Side-chain edits in an antibody Fv directed at a Bdellovibrionales plasmid stabilization protein

The target was a plasmid stabilization protein from Bdellovibrionales, possibly a single domain of it, with the sequence: MALYEIEEADQFLKDVEEAAVWILITNLEQSESLANKKVNDLKTDLDSLRERLRSYPESGEAGEVPGLRRFPIYEGRYSAKWIVIHSARLVTLVALSDSKYPRQLRQFHIDDDE

The binder was an antibody Fv, whose heavy-chain (HC) and light-chain (LC) variable domains began as: VH: QVQLVQSGAEVKKPGSSVKVSCKASGYTFTSFVIHWVRQAPGQGLEWMGWILPYENIKQYNEKFKGRVTITADKSTSTAYMELSSLRSEDTAVYYCARKKKGVLYWGQGTTVTVSS VL: DIQMTQSPSSLSASVGDRVTITCKASQNIGDGLAWYQQKPGKAPKSLISSASTLQSGVPSRFSGSGSGTDFTLTISSLQPEDFATYFCQQTITLILTFGQGTKVEIK

The two are predicted to dock like this:
């Protein structure tokens, strides 16, 4: 069985980071262990999606535009979106969007002198 | 009781910098986002940025990118906002605010006056 | 970014009047809206969260309603201590976005 290669666009990587930060912040006030578990659940769901797309690149639903695929993860809070380039056996993950709210976290500055 | 106590008023010249402190007490400092918001005389509220001290994660309003630096000192439970290259338009009251359950709880404000 | 538009920008009213302030979001924010009161020289004070949930210690004459894009703050019978500026704020993102404020003045 020929597997597809997974590529992750810069916007997807930023979207994942923003989602993880949102999950951390919104759960941390209750407990650190809950917040870390919830962030890890997102990572686990993304890993499961990546593995599925290697074998089943056309899985999921049609997206907003021709050629775009989508699949809900994290109990439906986020929608992962990708395109498939069959001639290159390539899946490009292009976005992770919040199913309810717009993305407002465009940049993070992580202090490099930590 | 939860408190955010800010440093005192400052008078600055154009081109200089100001660093405002916000000392938190009565809650777990590292677990809550602290926002910085300013209000020019007679104007509305303008968001400057936030920090989560837990992992030193921060975001700035693009308007201030390059001029604003937000930091936190976990050992003193104190957040800081430094604004450089001050202009007369930066004259405002600067607030820190903690977000809890979808609302903001505000410090008393720090008046910064930029005059020639 | 989500834009928040308040109206009116100011109003004059008498003690006992019913006052209505509106806030419109540039996109659907569900019930993710807070209202604040600010008196001159003071920091803003929280009144309402989640569009309609009254904060502890806030008098029951204050109420909030709406969802989606259109929201209303109502003061059922204006009191002398209610002359202040009122702000709405969307709460669904970490970027804070405020309405421009509504100043409630003595007629």
């Amino acid at each position: 069985m020929a597997l597809y290669e997974i590529e992750e666009a810069d916007q997807f990587l930023k979207d994942v980071e923003e989602a993880a930060v949102w999950i951390l912040i919104t759960n941390l006030e209750q407990s650190e262990s809950l917040a870390n578990k919830k962030v890890n659940d997102l990572k686990t769901d993304l890993d499961s999606l990546r593995e599925r797309l290697r074998s089943y690149p056309e899985s999921g639903e049609a997206g907003e535009v021709p050629g775009l695929r989508r699949f809900p993860i994290y109990e439906g809070r986020y929608s992962a979106k990708w395109i498939v380039i069959h001639s290159a056996r390539l899946v490009t993950l292009v976005a992770l969007s919040d199913s309810k709210y717009p993305r407002q976290l465009r940049q993070f500055h992580i202090d490099d002198d930590e | 009781q939860v408190q955010l106590v800010q440093s005192g008023a400052e008078v600055k010249k154009p081109g200089s910098s100001v660093k405002v402190s916000c000392k938190a007490s009565g809650y777990t400092f590292t677990s809550f986002v602290i926002h910085w918001v300013r209000q020019a005389p007679g104007q509305g509220l303008e968001w400057m940025g936030w920090i989560l001290p837990y992992e030193n994660i921060k975001q700035y309003n693009e308007k201030f990118k390059g001029r604003v630096t937000i930091t936190a000192d976990k050992s003193t439970s104190t957040a800081y906002m430094e604004l450089s290259s001050l202009r007369s338009e930066d004259t405002a009251v600067y607030y820190c605010a903690r977000k809890k359950k979808g609302v903001l709880y505000w410090g008393q404000g720090t008046t910064v006056t930029v005059s020639s | 970014d989500i834009q928040m538009t308040q109206s009116p920008s100011s109003l004059s009213a008498s003690v006992g009047d019913r006052v209505t302030i509106t806030c419109k979001a540039s996109q659907n924010i569900g019930d993710g809206l807070a209202w604040y009161q600010q008196k001159p020289g003071k920091a803003p004070k929280s009144l309402i969260s989640s569009a309609s949930t009254l904060q502890s210690g806030v008098p029951s004459r204050f109420s909030g309603s709406g969802s989606g894009t259109d929201f209303t703050l109502t003061i059922s019978s204006l009191q002398p201590e209610d002359f202040a500026t009122y702000f709405c704020q969307q709460t669904i993102t970490l970027i804070l976005t405020f309405g421009q404020g509504t100043k409630v003045e003595i007629k």

Numbering is sequential along each chain, and residues without an HC or LC prefix are the target's. The site combined a helical surface, where hydrophobic V21, W22, L24, I25 and L28 lay beside acidic E29 and E32, with a loop running from K100 to D111. The starting design met the helical surface mainly with its first two HC loops and LC L94, and the target loop with LC Q27, LC I92, HC W50 and HC K58. All structures were computed, and effects on binding were inferred from them rather than measured.

(1) HC T30I and LC I95T were evaluated together, and this design was predicted to bind about as strongly as the starting one. HC residue 30 only grazed L28, whether threonine or isoleucine, and LC residue 95 made no stable contact in either form. Both apparently lay too far toward the margin for a change in polarity to matter.

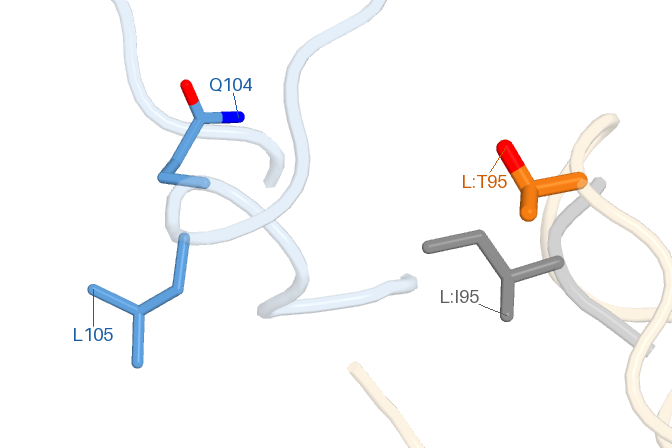
LC I95T is shown near Q104 and L105, with the old side chain in gray, the new one in orange and target residues in blue. Throughout, dashed lines are the polar contacts of just the one model drawn; some don't hold up in repeat predictions, and the text doesn't count them.

(2) With HC F32K and LC L94M introduced, predicted affinity fell sharply. HC F32 had rested against E29, and LC L94 against W22 and I25, but the variant could not be placed on the target with confidence. Although lysine might seem a natural partner for glutamate, it lacks the broad face of a phenyl ring. The responsible edit could not be singled out.

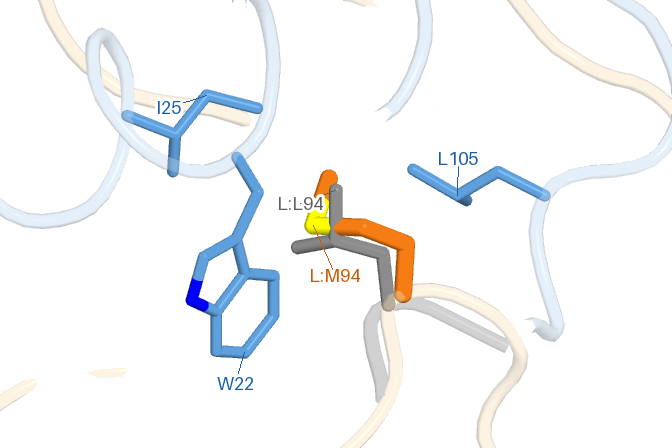
LC L94M is shown beside W22, I25 and L105, with the variant laid onto the earlier pose.

(3) By the model's reckoning, the HC S31N and LC T93A variant was a stronger binder than the starting design. HC N31 kept the serine's packing against L28 and added a hydrogen bond to its backbone, plausibly because the longer amide could reach it. LC residue 93 exchanged a glancing contact with W22 for one with L105. The hydrogen bond was the more evident explanation, though it was not isolated. Both edits were carried forward.

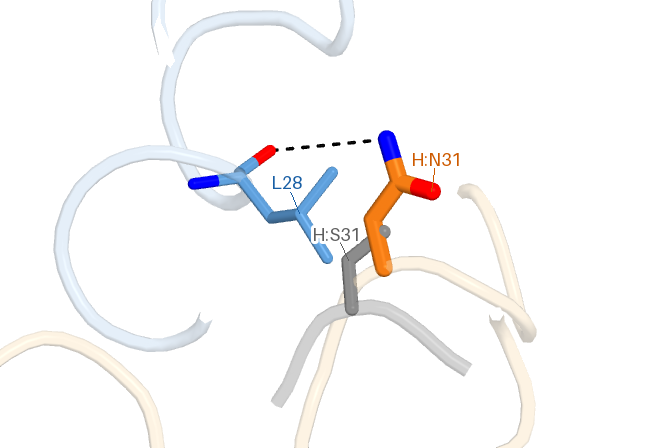
HC S31N is shown beside L28.

(4) HC Y54S and HC K99R, applied to the best design so far, yielded a looser predicted binder. HC Y54 had lain across L24, L28 and E32 and hydrogen-bonded to E32 and N36, whereas serine merely brushed L28. In the third HC loop, arginine turned a faint contact with E29 into a salt bridge and packed against W22. Losing the tyrosine, along with LC contacts to L105, probably outweighed these gains.

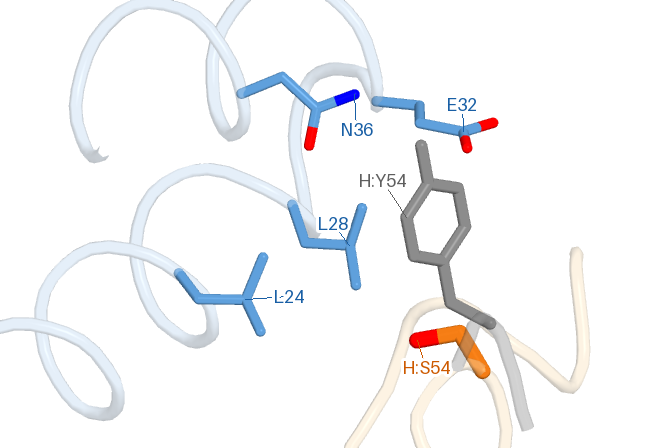
HC Y54S is shown with L24, L28, E32 and N36.

(5) The HC F32V and LC I95V variant was predicted to bind about as well as the best design so far. HC V32 still packed against E29, while LC V95 lost the contacts that isoleucine had by then made with Q107 and F108. The pose shifted, giving HC R98 a salt bridge to E29 but removing LC packing against L105. These changes may have cancelled, and neither edit was kept.

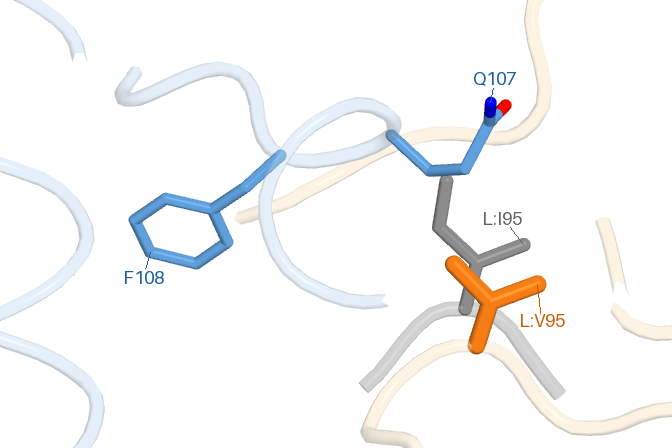
LC I95V is shown near Q107 and F108.

(6) LC I92L and LC L94M were evaluated next, and predicted binding matched that of the best design so far. LC L92 retained L105 but lost Y101. LC M94 covered W22, I25 and F108 as leucine had, and formed a backbone-to-backbone hydrogen bond with R106, while contacts around D111 and L105 were reshuffled. Methionine thus seemed an acceptable hydrophobic substitute, which cast suspicion on HC F32K in design 2. Neither edit was retained.

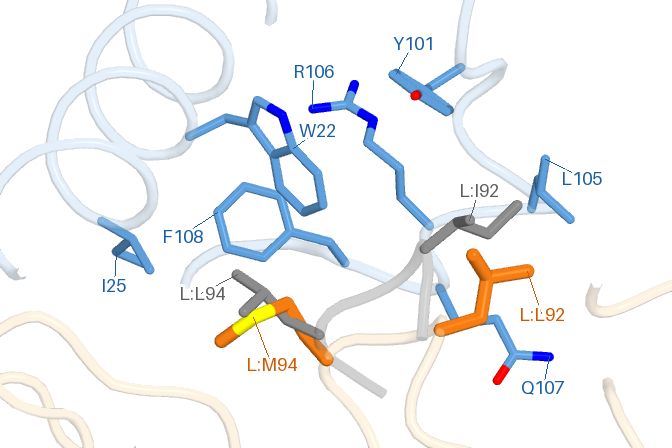
LC L94M and LC I92L are shown with W22, I25, Y101 and the stretch from L105 to F108.

(7) With HC F32R and HC N56H introduced, modelled affinity dropped steeply, and no reliable pose emerged. HC N56 had made no lasting contact, whereas HC F32 had packed against E29. A long cationic side chain at HC position 32 was therefore again the likelier cause, although the histidine could not be excluded.

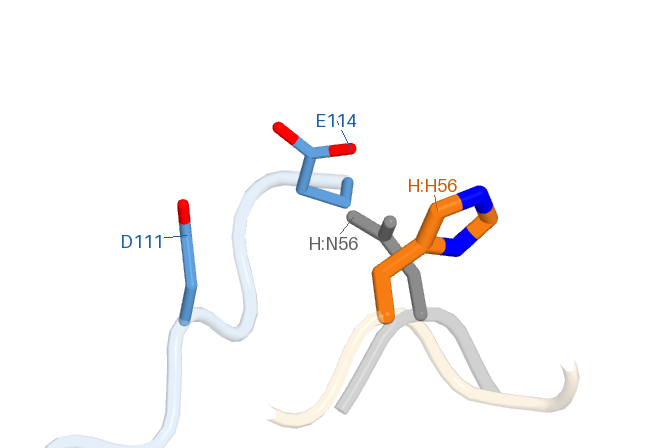
HC N56H is shown near D111 and E114.

(8) By the model's reckoning, the HC F32S and HC Y54F variant was weaker than the best design so far. HC S32 replaced packing against E29 with a hydrogen bond. HC F54 preserved the ring's contacts with L24, L28 and E32 but, lacking a hydroxyl, lost the hydrogen bonds to E32 and N36. Either the missing hydroxyl or the reduced bulk at HC position 32 could have explained the decline.

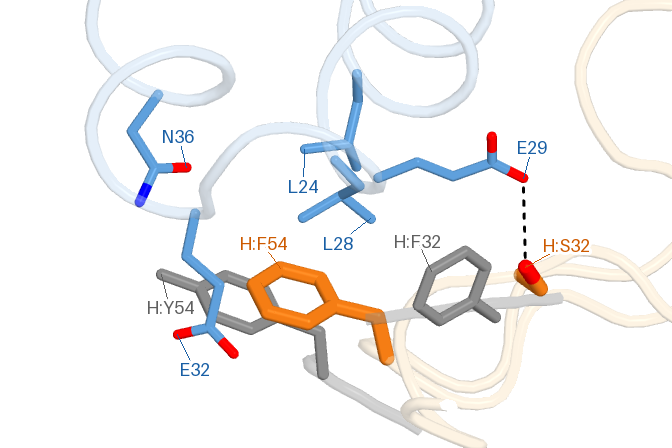
HC Y54F and HC F32S are shown with L24, L28, E29, E32 and N36.

(9) HC K99R and LC G30Y yielded a tighter predicted binder than the best design so far. HC R99 again formed a salt bridge with E29, a pairing suited to its broad guanidinium group, this time with HC Y54 intact. LC G30 had made no consistent contact, but tyrosine packed against K100 and Y101 and hydrogen-bonded to the K100 backbone. The pose moved and LC contacts with L105 were lost, so the new interactions apparently more than compensated. Both edits were carried forward, their separate contributions unresolved.

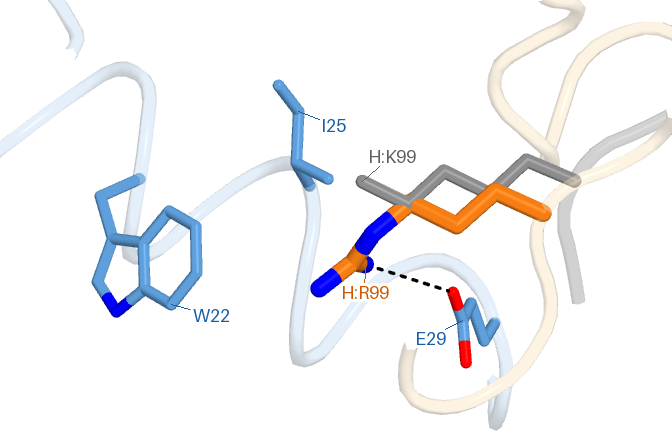
HC K99R is shown with W22, I25 and E29.

(10) Set against the best design so far, the HC Y54D and HC E55Q variant was predicted to bind far more weakly, and its position on the target was uncertain. HC E55 had only skimmed L24. Aspartate at HC position 54, however, removed the ring covering L24 and L28 and would have brought a negative charge toward E32, making it the more plausible cause.

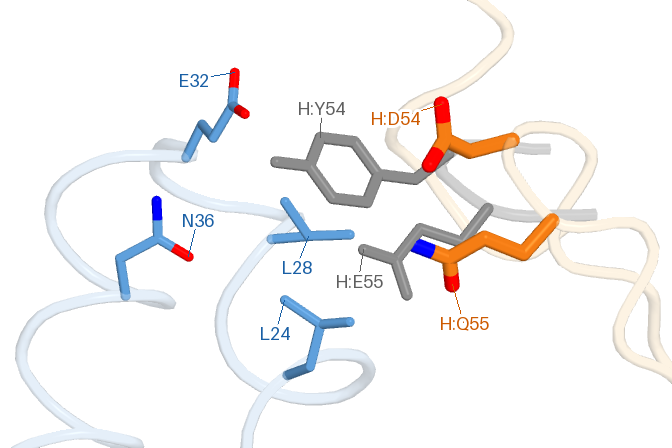
HC Y54D and HC E55Q are shown with L24, L28, E32 and N36.

(11) HC R99T and HC K100Y were evaluated, and this design was predicted to bind much more weakly than the best design so far. HC T99, short and neutral, gave up the salt bridge to E29, and HC Y100 lost the lysine's slight contact with that residue. LC Y30 also ceased to pack against the target's K100, and new contacts with Q107 and D111 did not compensate. Removing both positive charges near E29 was probably costly.

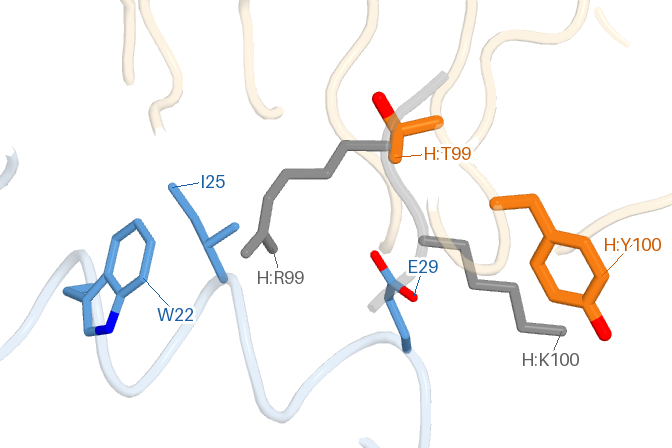
HC R99T and HC K100Y are shown with W22, I25 and E29.

(12) With HC N31Y and HC Y54N introduced, predicted affinity fell markedly, and the complex could not be modelled with confidence. Both original residues had packed against L28, HC N31 also bonding to its backbone and HC Y54 to E32. Exchanging the small amide and the large ring presumably spoiled the fit around that leucine.

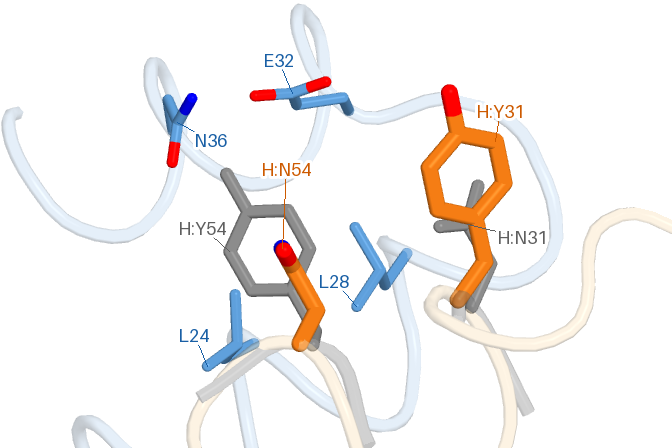
HC N31Y and HC Y54N are shown with L24, L28, E32 and N36, with the variant laid onto the earlier pose.

(13) By the model's reckoning, the HC N31S and LC L94K variant was far weaker than the best design so far. Reverting to serine removed the hydrogen bond to the L28 backbone. LC K94 still lay against W22 and I25, reached V21 and formed a salt bridge with E18, but lost L105. A charge in this hydrophobic patch may have cost more than the salt bridge returned, adding to any loss from the reversion.

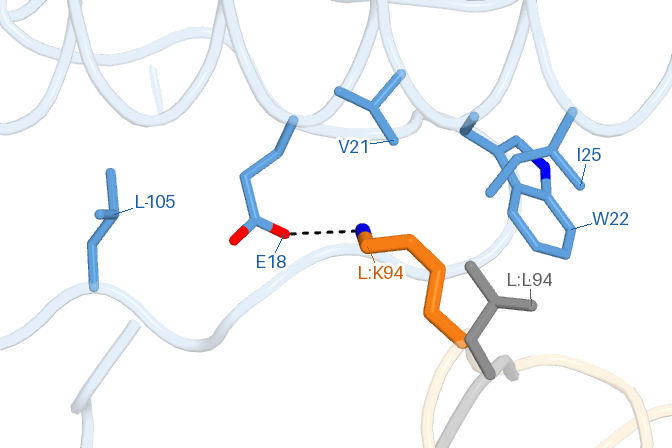
LC L94K is shown with E18, V21, W22, I25 and L105.

(14) HC E55W and HC K100H yielded a looser predicted binder than the best design so far. Both improved local packing, the tryptophan against L24 and the histidine against E29, and the HC gained contacts with H109 and D111. However, LC Y30 lost its hold on the target's K100, and LC I92 lost Y101. This disengagement of the LC, or the reduced positive charge near E29, may have accounted for the result.

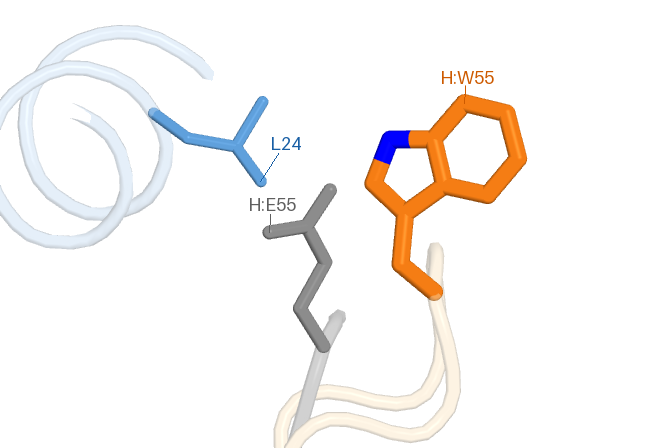
HC E55W is shown beside L24.

(15) The HC F32V and HC L52I variant was predicted to bind far more weakly than the best design so far and gave no dependable pose. HC L52 had packed against L24 and L28, where isoleucine, which branches closer to the backbone, might have fitted poorly. The tolerance of HC F32V in design 5 pointed toward HC L52I, although that valine had been tested in a different background.

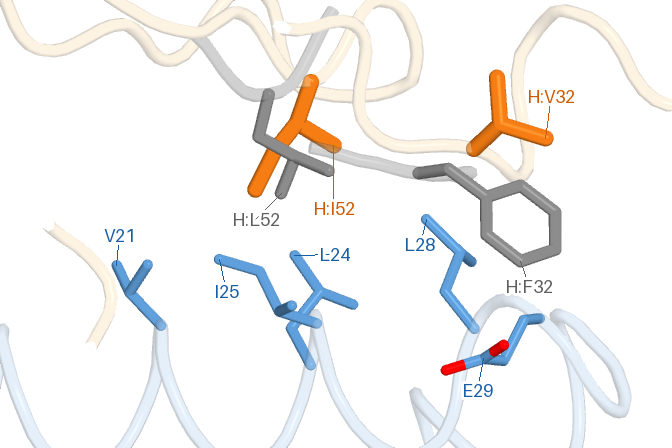
HC L52I and HC F32V are shown with V21, L24, I25, L28 and E29.

(16) HC V33W and HC E55Y were evaluated, and predicted binding was much weaker than for the best design so far, with no credible placement on the target. HC V33 had sat directly against I25, where tryptophan probably lacked room. HC E55 had been peripheral, and its position had taken a large ring in design 14 without loss of the pose.

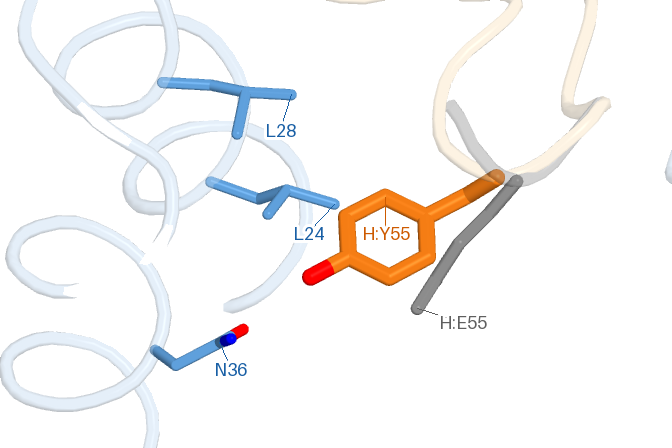
HC E55Y is shown near L24, L28 and N36, with the variant laid onto the earlier pose.

(17) With HC Y54L and HC I57F introduced, predicted affinity fell. HC F57 extended the isoleucine's contacts with V21 and F108 to L24 and I110. HC L54 still touched L28 and E32, but lost L24 and the hydrogen bond to E32. The additional hydrophobic packing apparently could not make up for the tyrosine.

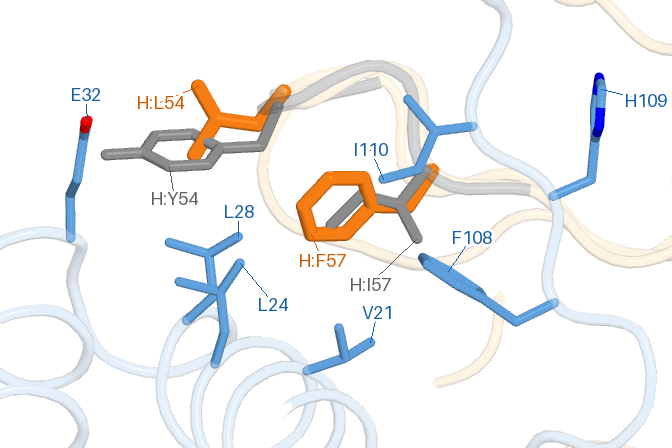
HC I57F and HC Y54L are shown with V21, L24, L28, E32, F108, H109 and I110.

(18) By the model's reckoning, the HC F32K and LC Y30I variant was far weaker than the best design so far, and its pose was unresolved. The edits removed the phenyl ring lying against E29 and the tyrosine engaging K100 and Y101. Either loss might have sufficed, and lysine at HC position 32 had already accompanied a similar outcome.

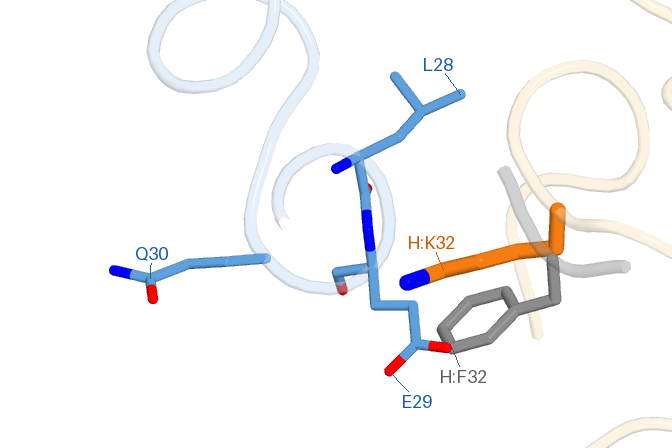
HC F32K is shown near L28, E29 and Q30, with the variant laid onto the earlier pose.

Design 9 was the best overall, carrying HC S31N, HC K99R, LC G30Y and LC T93A. It was predicted to bind far better than the starting design, although its modelled interface was only moderately confident. Its sequence was: VH: QVQLVQSGAEVKKPGSSVKVSCKASGYTFTNFVIHWVRQAPGQGLEWMGWILPYENIKQYNEKFKGRVTITADKSTSTAYMELSSLRSEDTAVYYCARRKKGVLYWGQGTTVTVSS VL: DIQMTQSPSSLSASVGDRVTITCKASQNIYDGLAWYQQKPGKAPKSLISSASTLQSGVPSRFSGSGSGTDFTLTISSLQPEDFATYFCQQTIALILTFGQGTKVEIK

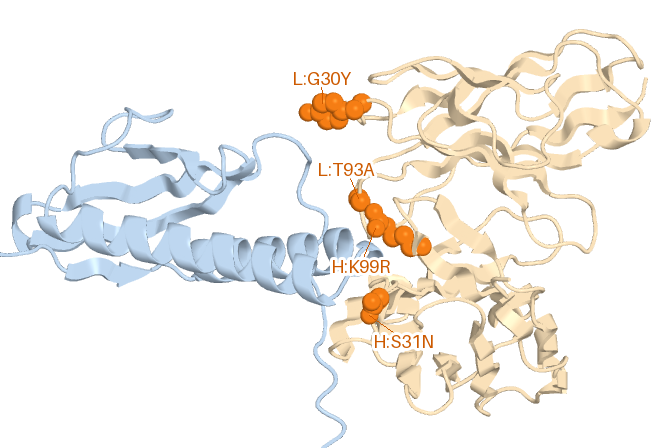
The final complex is shown with the target in pale blue, the binder in pale orange and side chains differing from the start as orange spheres.

Because edits came in pairs, preferences at single positions remain inferences. On the helical surface, the predictions favored close hydrophobic packing: compact HC V33 against I25, HC L52 against L24 and L28, and leucine or methionine at LC position 94 against W22 and I25. HC W50 and HC I57, also hydrophobic, linked this surface to the target loop. Around these, they favored asparagine at HC position 31 for the L28 backbone, arginine at HC position 99 for E29, and tyrosine at LC position 30 for K100 and Y101. Tyrosine at HC position 54 offered both a ring for the leucines and a hydroxyl for E32, and every design replacing it fared worse.

The predictions disfavored lysine or arginine at HC position 32, despite the neighboring E29; phenylalanine, or in one background valine, served better. They also argued against a charge at LC position 94, bulk at HC position 33, altered branching at HC position 52, and removal of the positive charges at HC positions 99 and 100. Overall, they favored preserving the hydrophobic center while adding hydrogen bonds and a salt bridge at its rim.